The target was a DUF1871 domain-containing protein from Bacteroidota, with the sequence MNEELIEKVKQILTEWNPLGDYASEVEDLNNYETEAIDILFYLNKKSSVERINKVMVEIVSDAFGLLDDFEDTLQYAEKIKKSLNE

The starting design was a 90-residue minibinder: MTEEEADEIVKYVGLGPVYDALNALLRTTDNIEEGAEILREIAEEALEALREEGVEEEYIEKYIEEAKGAIERFKKKLKARLKLKKIKNQ

This is the structural model for those sequences.
Amino acid sequence: MNEELIEKVKQILTEWNPLGDYASEVEDLNNYETEAIDILFYLNKKSSVERINKVMVEIVSDAFGLLDDFEDTLQYAEKIKKSLNE
Amino acid sequence: MTEEEADEIVKYVGLGPVYDALNALLRTTDNIEEGAEILREIAEEALEALREEGVEEEYIEKYIEEAKGAIERFKKKLKARLKLKKIKNQ
């Protein structure tokens, strides 16, 4: 697993911050590191922004039990797409 | 067998089942050690499948390291999910 890419996705997930105020309740969140690693497993350089968004939202939702639809997540998926291609 | 072929087999036959089970168990179990044991069993079955495919030992070792990491991340994620569930129920 590429450590540099993991760090980029951690930064993107932290910018998104899907947990909001609940982020302080998660012990050892480390900028969503576990989610970044698991998201990247399902992706490659050919993954579309739409697929990246789906994987990102599903993994985060499963990890934290978040049931609400997220809005404006495509902007973060676009940043991940850009990071995959660097 | 090429490195590319081995990597694809390790990903599809080995790690894929482990990651799929990890995500399903996050939604369906409340017991960290029970869920981790299920993942270990799945990872061992996938290991046997990799060996039956003829994957060389150097790629097997890489698979084992990644599968162990996934199981540890499962435990961390389930602990967090259970804590958040408790907070939301208050």
């Amino acid at each position: 697993m590429n450590e540099e890419l993991i760090e980029k996705v951690k930064q993107i997930l932290t910018e998104w911050n899907p947990l909001g105020d609940y982020a302080s309740e998660v012990e050892d969140l480390n900028n969503y590191e576990t989610e970044a690693i698991d998201i990247l497993f399902y992706l490659n350089k050919k993954s579309s922004v739409e697929r990246i968004n789906k994987v990102m939202v599903e993994i985060v939702s499963d990890a934290f039990g978040l049931l609400d639809d997220f809005e404006d997540t495509l902007q973060y998926a676009e940043k991940i797409k850009k990071s995959l291609n660097e | 067998m090429t490195e590319e072929e081995a990597d694809e087999i390790v990903k599809y036959v080995g790690l894929g089942p482990v990651y799929d089970a990890l995500n399903a168990l996050l939604r369906t179990t409340d017991n960290i050690e029970e869920g981790a044991e299920i993942l270990r069993e799945i990872a061992e079955e996938a290991l046997e499948a990799l060996r039956e495919e003829g994957v060389e030992e150097e790629y097997i070792e890489k698979y084992i390291e990644e599968a162990k990491g996934a199981i540890e991340r499962f435990k961390k994620k389930l602990k967090a999910r259970l804590k958040l569930k408790k907070i939301k129920n208050q």

The site was mostly helical. The binder's first helix lay against target F41 and Y42 and reached D62. Its third helix ran past target T34 and D38, over a loop containing V26, E27 and D28, and on to Y22 and F64. All structures and binding effects here were computed, and none was tested by experiment.

In round one, L84Y and K88M were predicted to diminish binding sharply. Binder L84 had nestled among target Y22, V26 and F64, whereas tyrosine reached Y22 and L66 and let go of the other two. Methionine packed on target Y22, which lysine had only grazed. The larger ring at 84 may have fitted poorly.

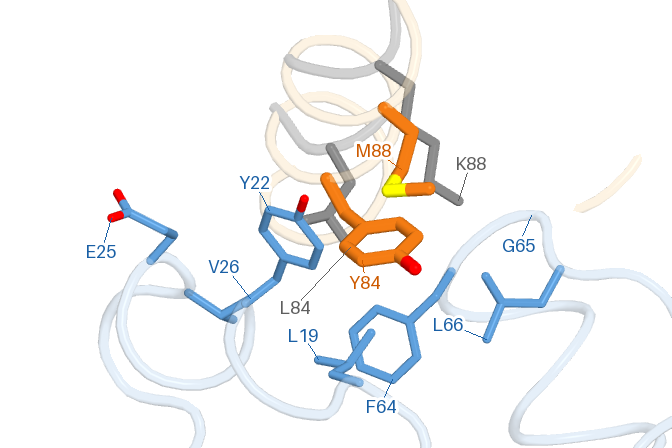
L84Y and K88M near target Y22, V26, F64 and L66, with old side chains gray, new ones orange and target residues blue. Each close-up shows one of several predicted models, with close polar atoms joined by dashes; the text goes by what most predictions agree on, which may be fewer bonds.

Round two brought D30N, A80I and K88F, which were predicted to boost binding. Isoleucine kept alanine's contact with target V26 and added F64, while phenylalanine settled against target Y22 and L66. Both plausibly covered more nonpolar surface. Binder position 30, in a loop, made no lasting contact either way. This design became the current lead.

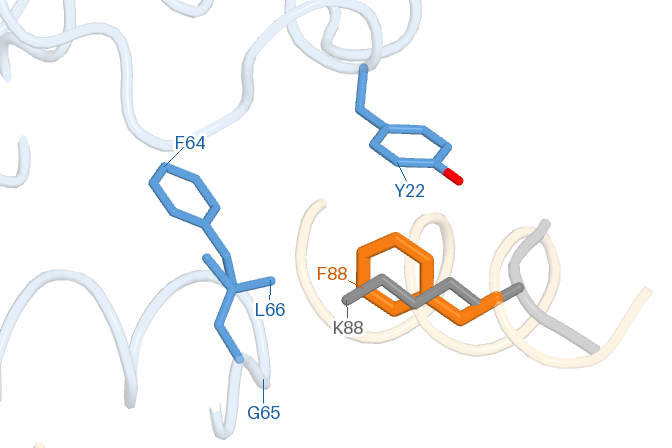
K88F beside target Y22, F64 and L66.

Predicted binding fell steeply with E58K and I80P in round three. No reliable complex emerged. Binder E58 had been away from the interface, but I80 had rested on target V26 and F64, and proline probably disrupted the helix there.

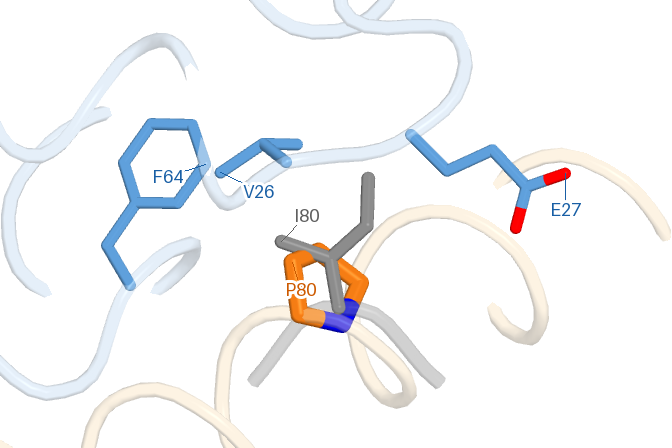
I80P beside target V26 and F64.

Round four's R27K and K77H were also predicted to diminish binding greatly, and the binder could not be placed with confidence. Binder R27 had formed a salt bridge with target D62, and K77 another with D38. Lysine keeps a positive charge, but histidine is shorter and mostly neutral, making 77 the stronger suspect.

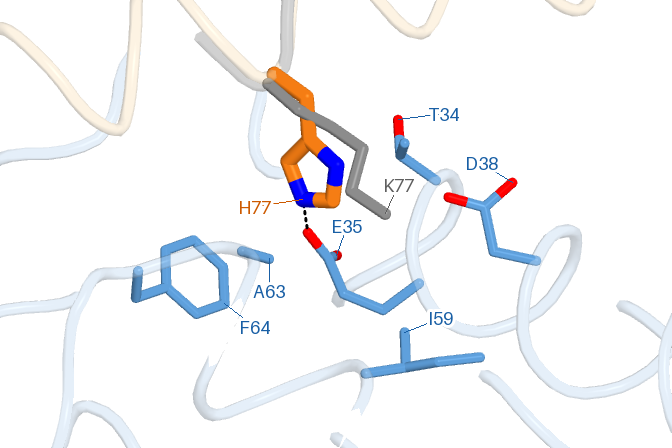
K77H near target T34, D38 and A63.

D20W and R27H, in round five, brought a large predicted loss. Tryptophan gave up the aspartate's hydrogen bonds with target Y42, and neighboring binder Y19 lost its backbone bond to that residue. Histidine offered target D62 a hydrogen bond in place of a salt bridge, so two polar anchors changed at once.

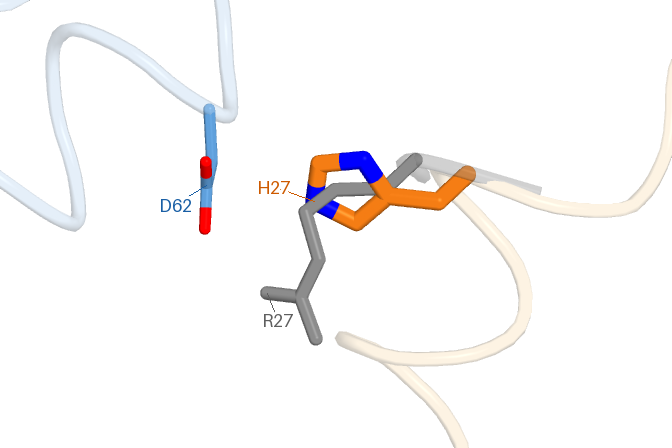
R27H beside target D62.

In round six, R81G, I87T and F88Y were predicted to weaken binding severely, leaving the pose uncertain. Binder R81 had hydrogen-bonded to the backbone of target D62, I87 had touched target Y22 and E25, and F88 had covered Y22 and L66. Glycine may have loosened the helix, while the new hydroxyls made its end more polar.

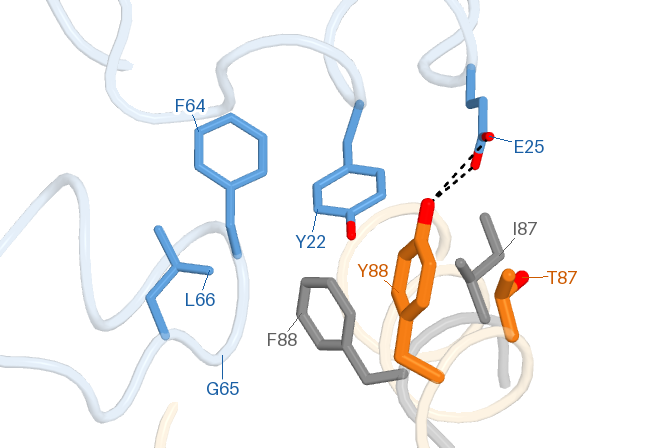
F88Y and I87T near target Y22, E25 and L66.

G16K and K76I followed in round seven, with a predicted boost to binding. Lysine packed on target F41, which glycine had scarcely reached. Isoleucine stayed on target T34 but dropped the old lysine's contacts with D28. Further along, binder I80, R81 and L84 gained target L29, A63 and L19, respectively, suggesting a snugger third helix. Both substitutions were carried into the current lead.

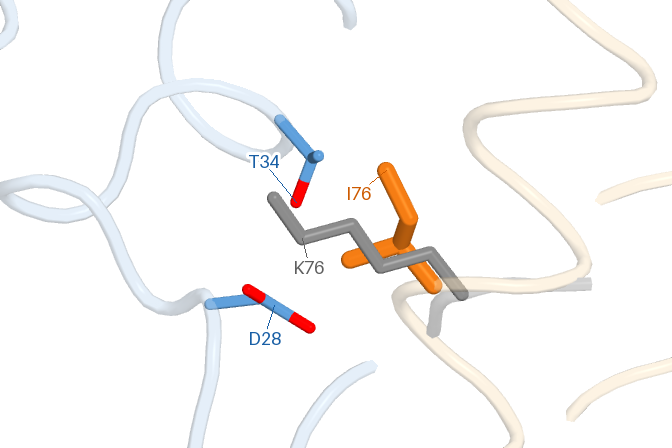
K76I beside target D28 and T34.

Round eight's Y19H and K79E left predicted binding about the same, and the lead stood. Histidine reproduced tyrosine's contacts with target D38, F41 and Y42. Glutamate lost the salt bridge from binder 79 to target E27, which therefore seemed dispensable.

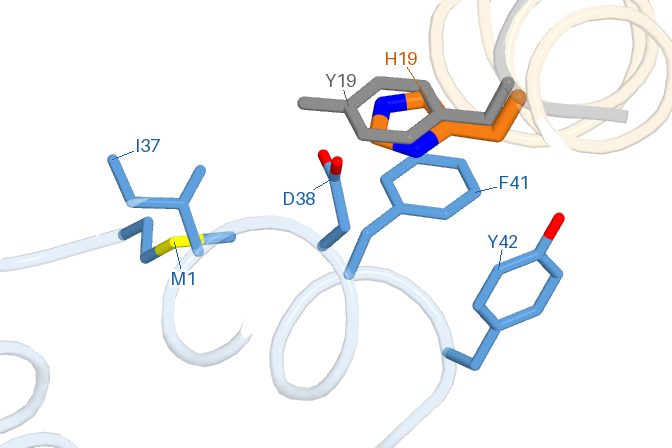
Y19H among target D38, F41 and Y42.

N23Q and R73F were predicted to diminish binding markedly in round nine, with no dependable pose. Binder N23 had hydrogen-bonded to target Y42, a link that a longer amide might miss. Binder R73 had lain across target T34 and I37 and paired with D38, whose charge phenylalanine could not balance.

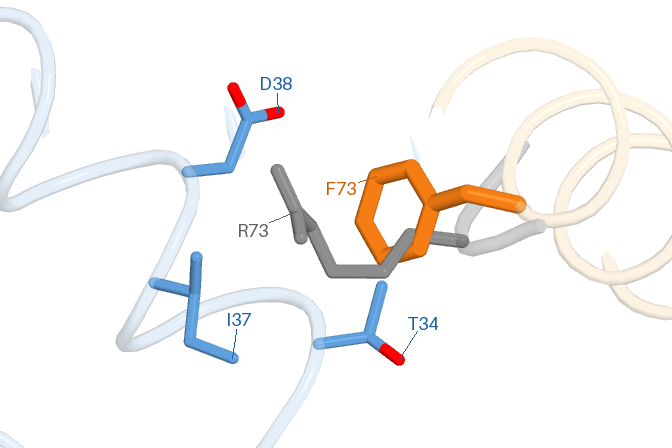
R73F near target T34, I37 and D38.

Round ten combined K11E, N23E and R81G, and predicted binding dropped heavily. The model could not settle on a complex. Binder K11 had packed on target F41, N23 had bonded to Y42, and R81 had held D62 and A63. The substitutions also made the binder more negative, probably a poor match for this acidic site.

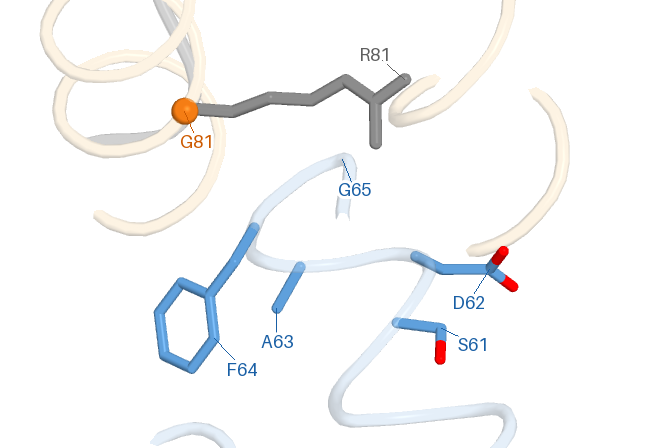
R81G near target D62 and A63, with the variant laid onto the earlier design's pose.

With L26N and K79N, round eleven was predicted to diminish binding. Asparagine at binder 26 traded packing on target D62 for a hydrogen bond to its backbone, while binder R81 lost its own bond there and R73 lost its bridge to target D38. The bridge from 79 to target E27 went too, but round eight had tolerated that, pointing toward position 26.

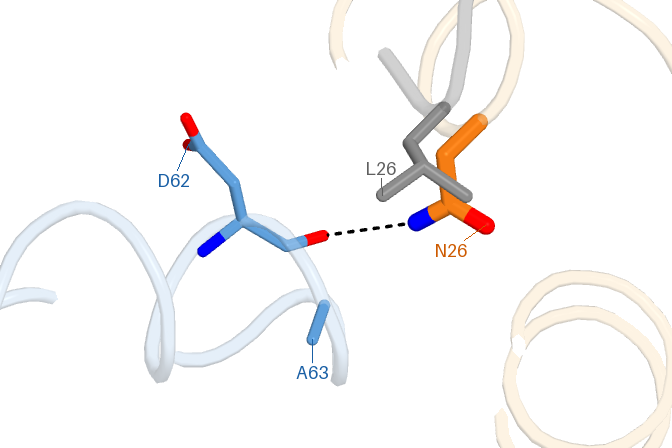
L26N beside target D62 and A63.

K16G, Y19F and R81Q made little predicted difference in round twelve and were not kept. Phenylalanine retained tyrosine's contacts. Glutamine preserved the bond to the backbone of target D62 and packed on A63, F64 and G65, so binder 81 apparently needed no charge. Glycine gave up the packing on target F41, hinting that K76I had mattered more in round seven, though neither substitution was tested alone.

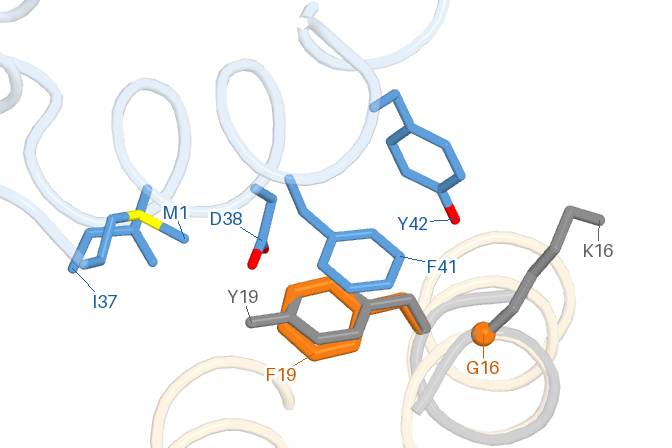
Y19F and K16G near target D38, F41 and Y42.

In round thirteen, Y19F, K77L and K79H were predicted to diminish binding drastically, and no trustworthy pose was found. Y19F and the loss of the bridge at 79 had each been tolerated before. That implicated binder K77, whose chain had touched target T34, E35 and A63 and whose salt bridge to D38 leucine could not supply.

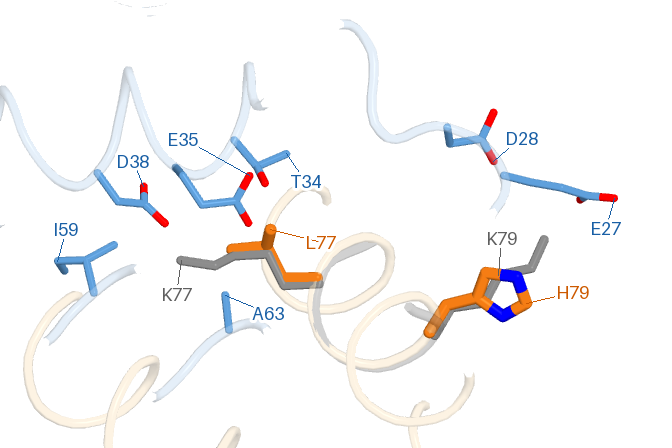
K77L and K79H near target E27, T34 and D38, with the variant laid onto the earlier design's pose.

A large predicted decline accompanied I80L, K83V and L84I in round fourteen. Binder 80 lost target L29, and both 83 and 84 lost target V26. Leucine and isoleucine differ only in branching, so shape may have counted here as much as hydrophobicity, although the shortening at 83 could also have contributed.

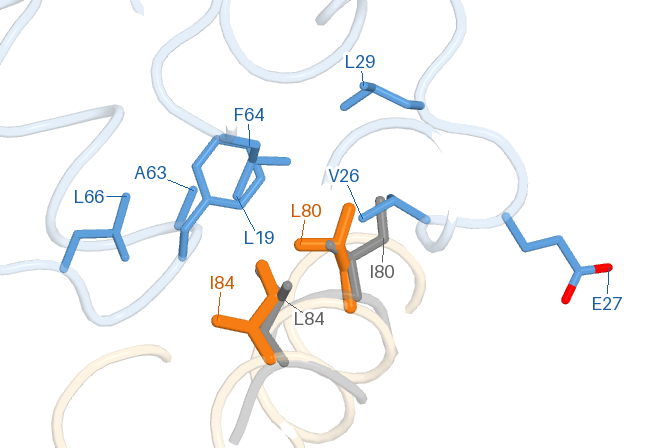
I80L and L84I among target L19, V26, L29 and F64.

Round fifteen's K16L and R27K left predicted binding essentially unchanged, and the lead stayed. Leucine packed on target F41 and Y42, and lysine kept the salt bridge to target D62. This strengthened the case against K77H in round four.

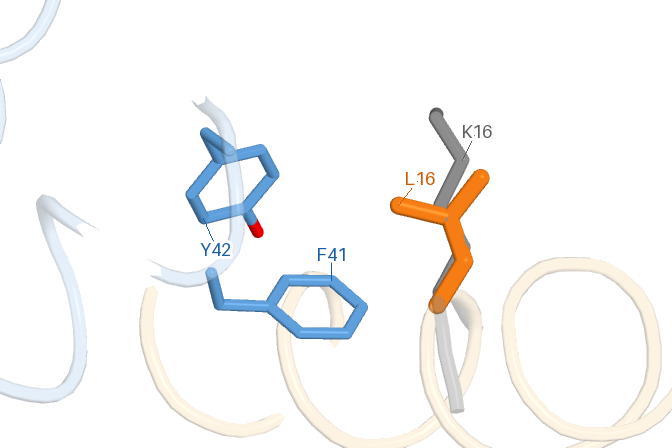
K16L beside target F41 and Y42.

Y19V, E57D and I87R were likewise predicted to have little effect in round sixteen and were not adopted. Valine still packed on target F41 and Y42 but lost D38 and the backbone hydrogen bond. Arginine exchanged packing on target Y22 and E25 for a salt bridge to E25, perhaps compensating. Binder 57 remained outside the interface.

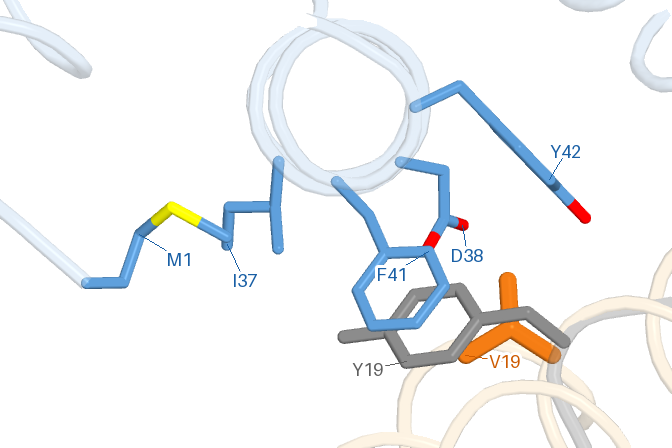
Y19V near target D38, F41 and Y42.

In round seventeen, Y19R and F88E were predicted to diminish binding strongly. Arginine gained a salt bridge to target D38 and kept F41, but left Y42. Glutamate abandoned target Y22 and L66. The new ion pair apparently could not make up for the lost packing.

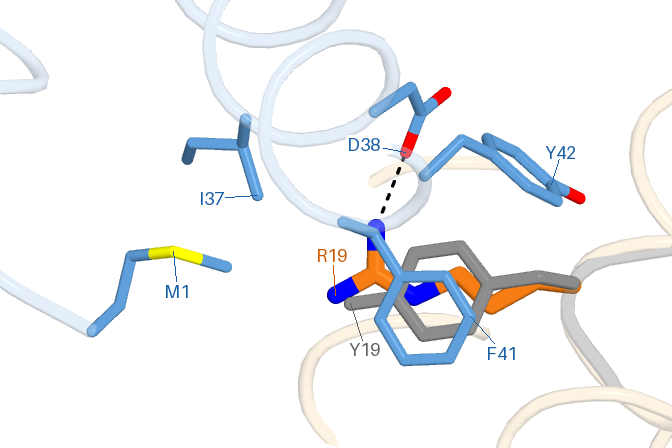
Y19R near target D38, F41 and Y42.

Predicted binding was diminished by D20I and F88V in round eighteen. Isoleucine only brushed target Y42, and binder Y19 and N23 lost their hydrogen bonds to it as well. Valine seemed too short to replace the ring, skimming target Y22 and missing L66.

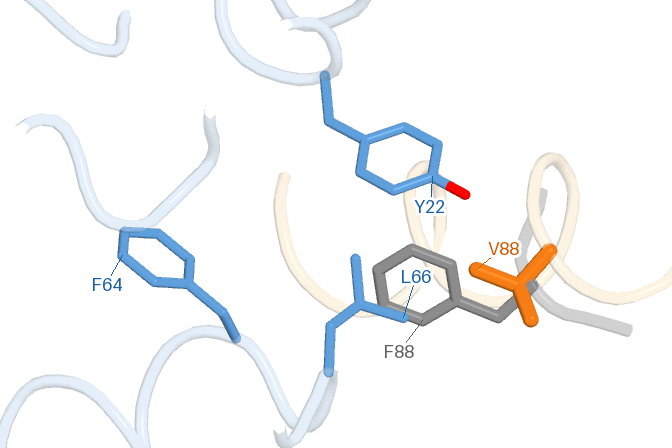
F88V near target Y22 and L66.

Round nineteen tried K11L, K16Y and D20T, for a large predicted fall in binding. Leucine kept target F41, and tyrosine packed on F41 and Y42, but threonine made almost no contact with Y42. As with both earlier replacements of binder D20, the backbone bond from Y19 vanished too, suggesting that the aspartate organized this patch.

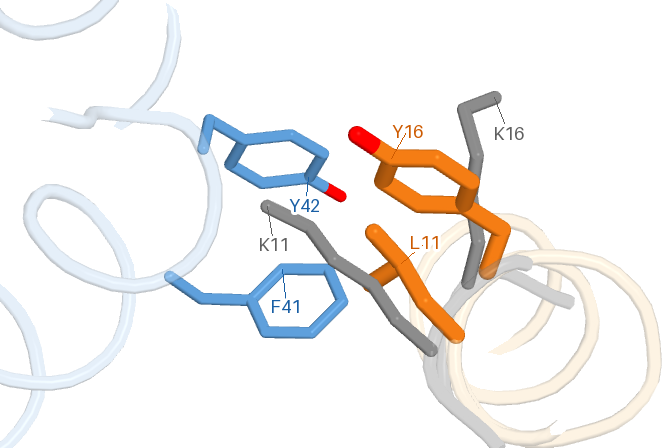
K16Y and K11L beside target F41 and Y42.

The best design overall was the lead from round seven, carrying G16K, D30N, K76I, A80I and K88F. It had a confidently modeled interface and was predicted to bind far better than the start: MTEEEADEIVKYVGLKPVYDALNALLRTTNNIEEGAEILREIAEEALEALREEGVEEEYIEKYIEEAKGAIERFKIKLKIRLKLKKIFNQ

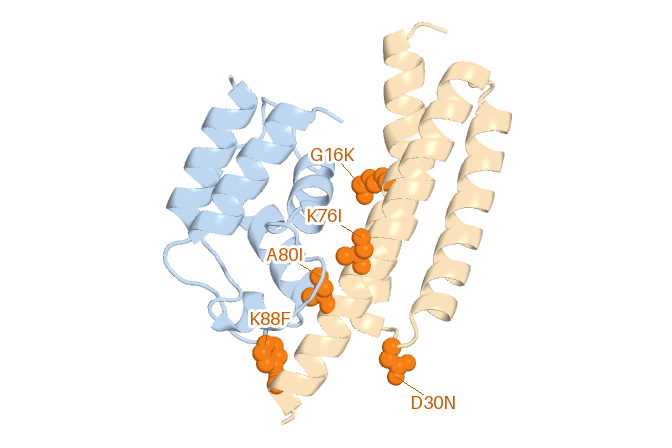
The final complex, with the target pale blue, the binder pale orange and side chains that differ from the start shown as orange spheres.

Because substitutions always came in groups, the lessons for single positions remained inferences. On the binder's third helix, the predictions favored closely fitting nonpolar side chains: I80 and L84 against target L19, V26, L29 and F64, F88 over Y22 and L66, and probably I76 on T34. They also favored long, positive side chains at binder 73 and 77 facing target D38, and a hydrogen-bond donor at 81 for the backbone of D62.

On the first helix, the predictions favored D20 and N23 bonding to target Y42, leucine at 26, and arginine or lysine at 27 for target D62. Binder 19 accepted several uncharged side chains that packed on target F41 and Y42, while 16, 79 and 87 allowed some variety. The changes to avoid were proline at 80, glycine at 81, reshaping L84, small or polar replacements for F88, and any loss of the polar anchors at 20, 73 and 77.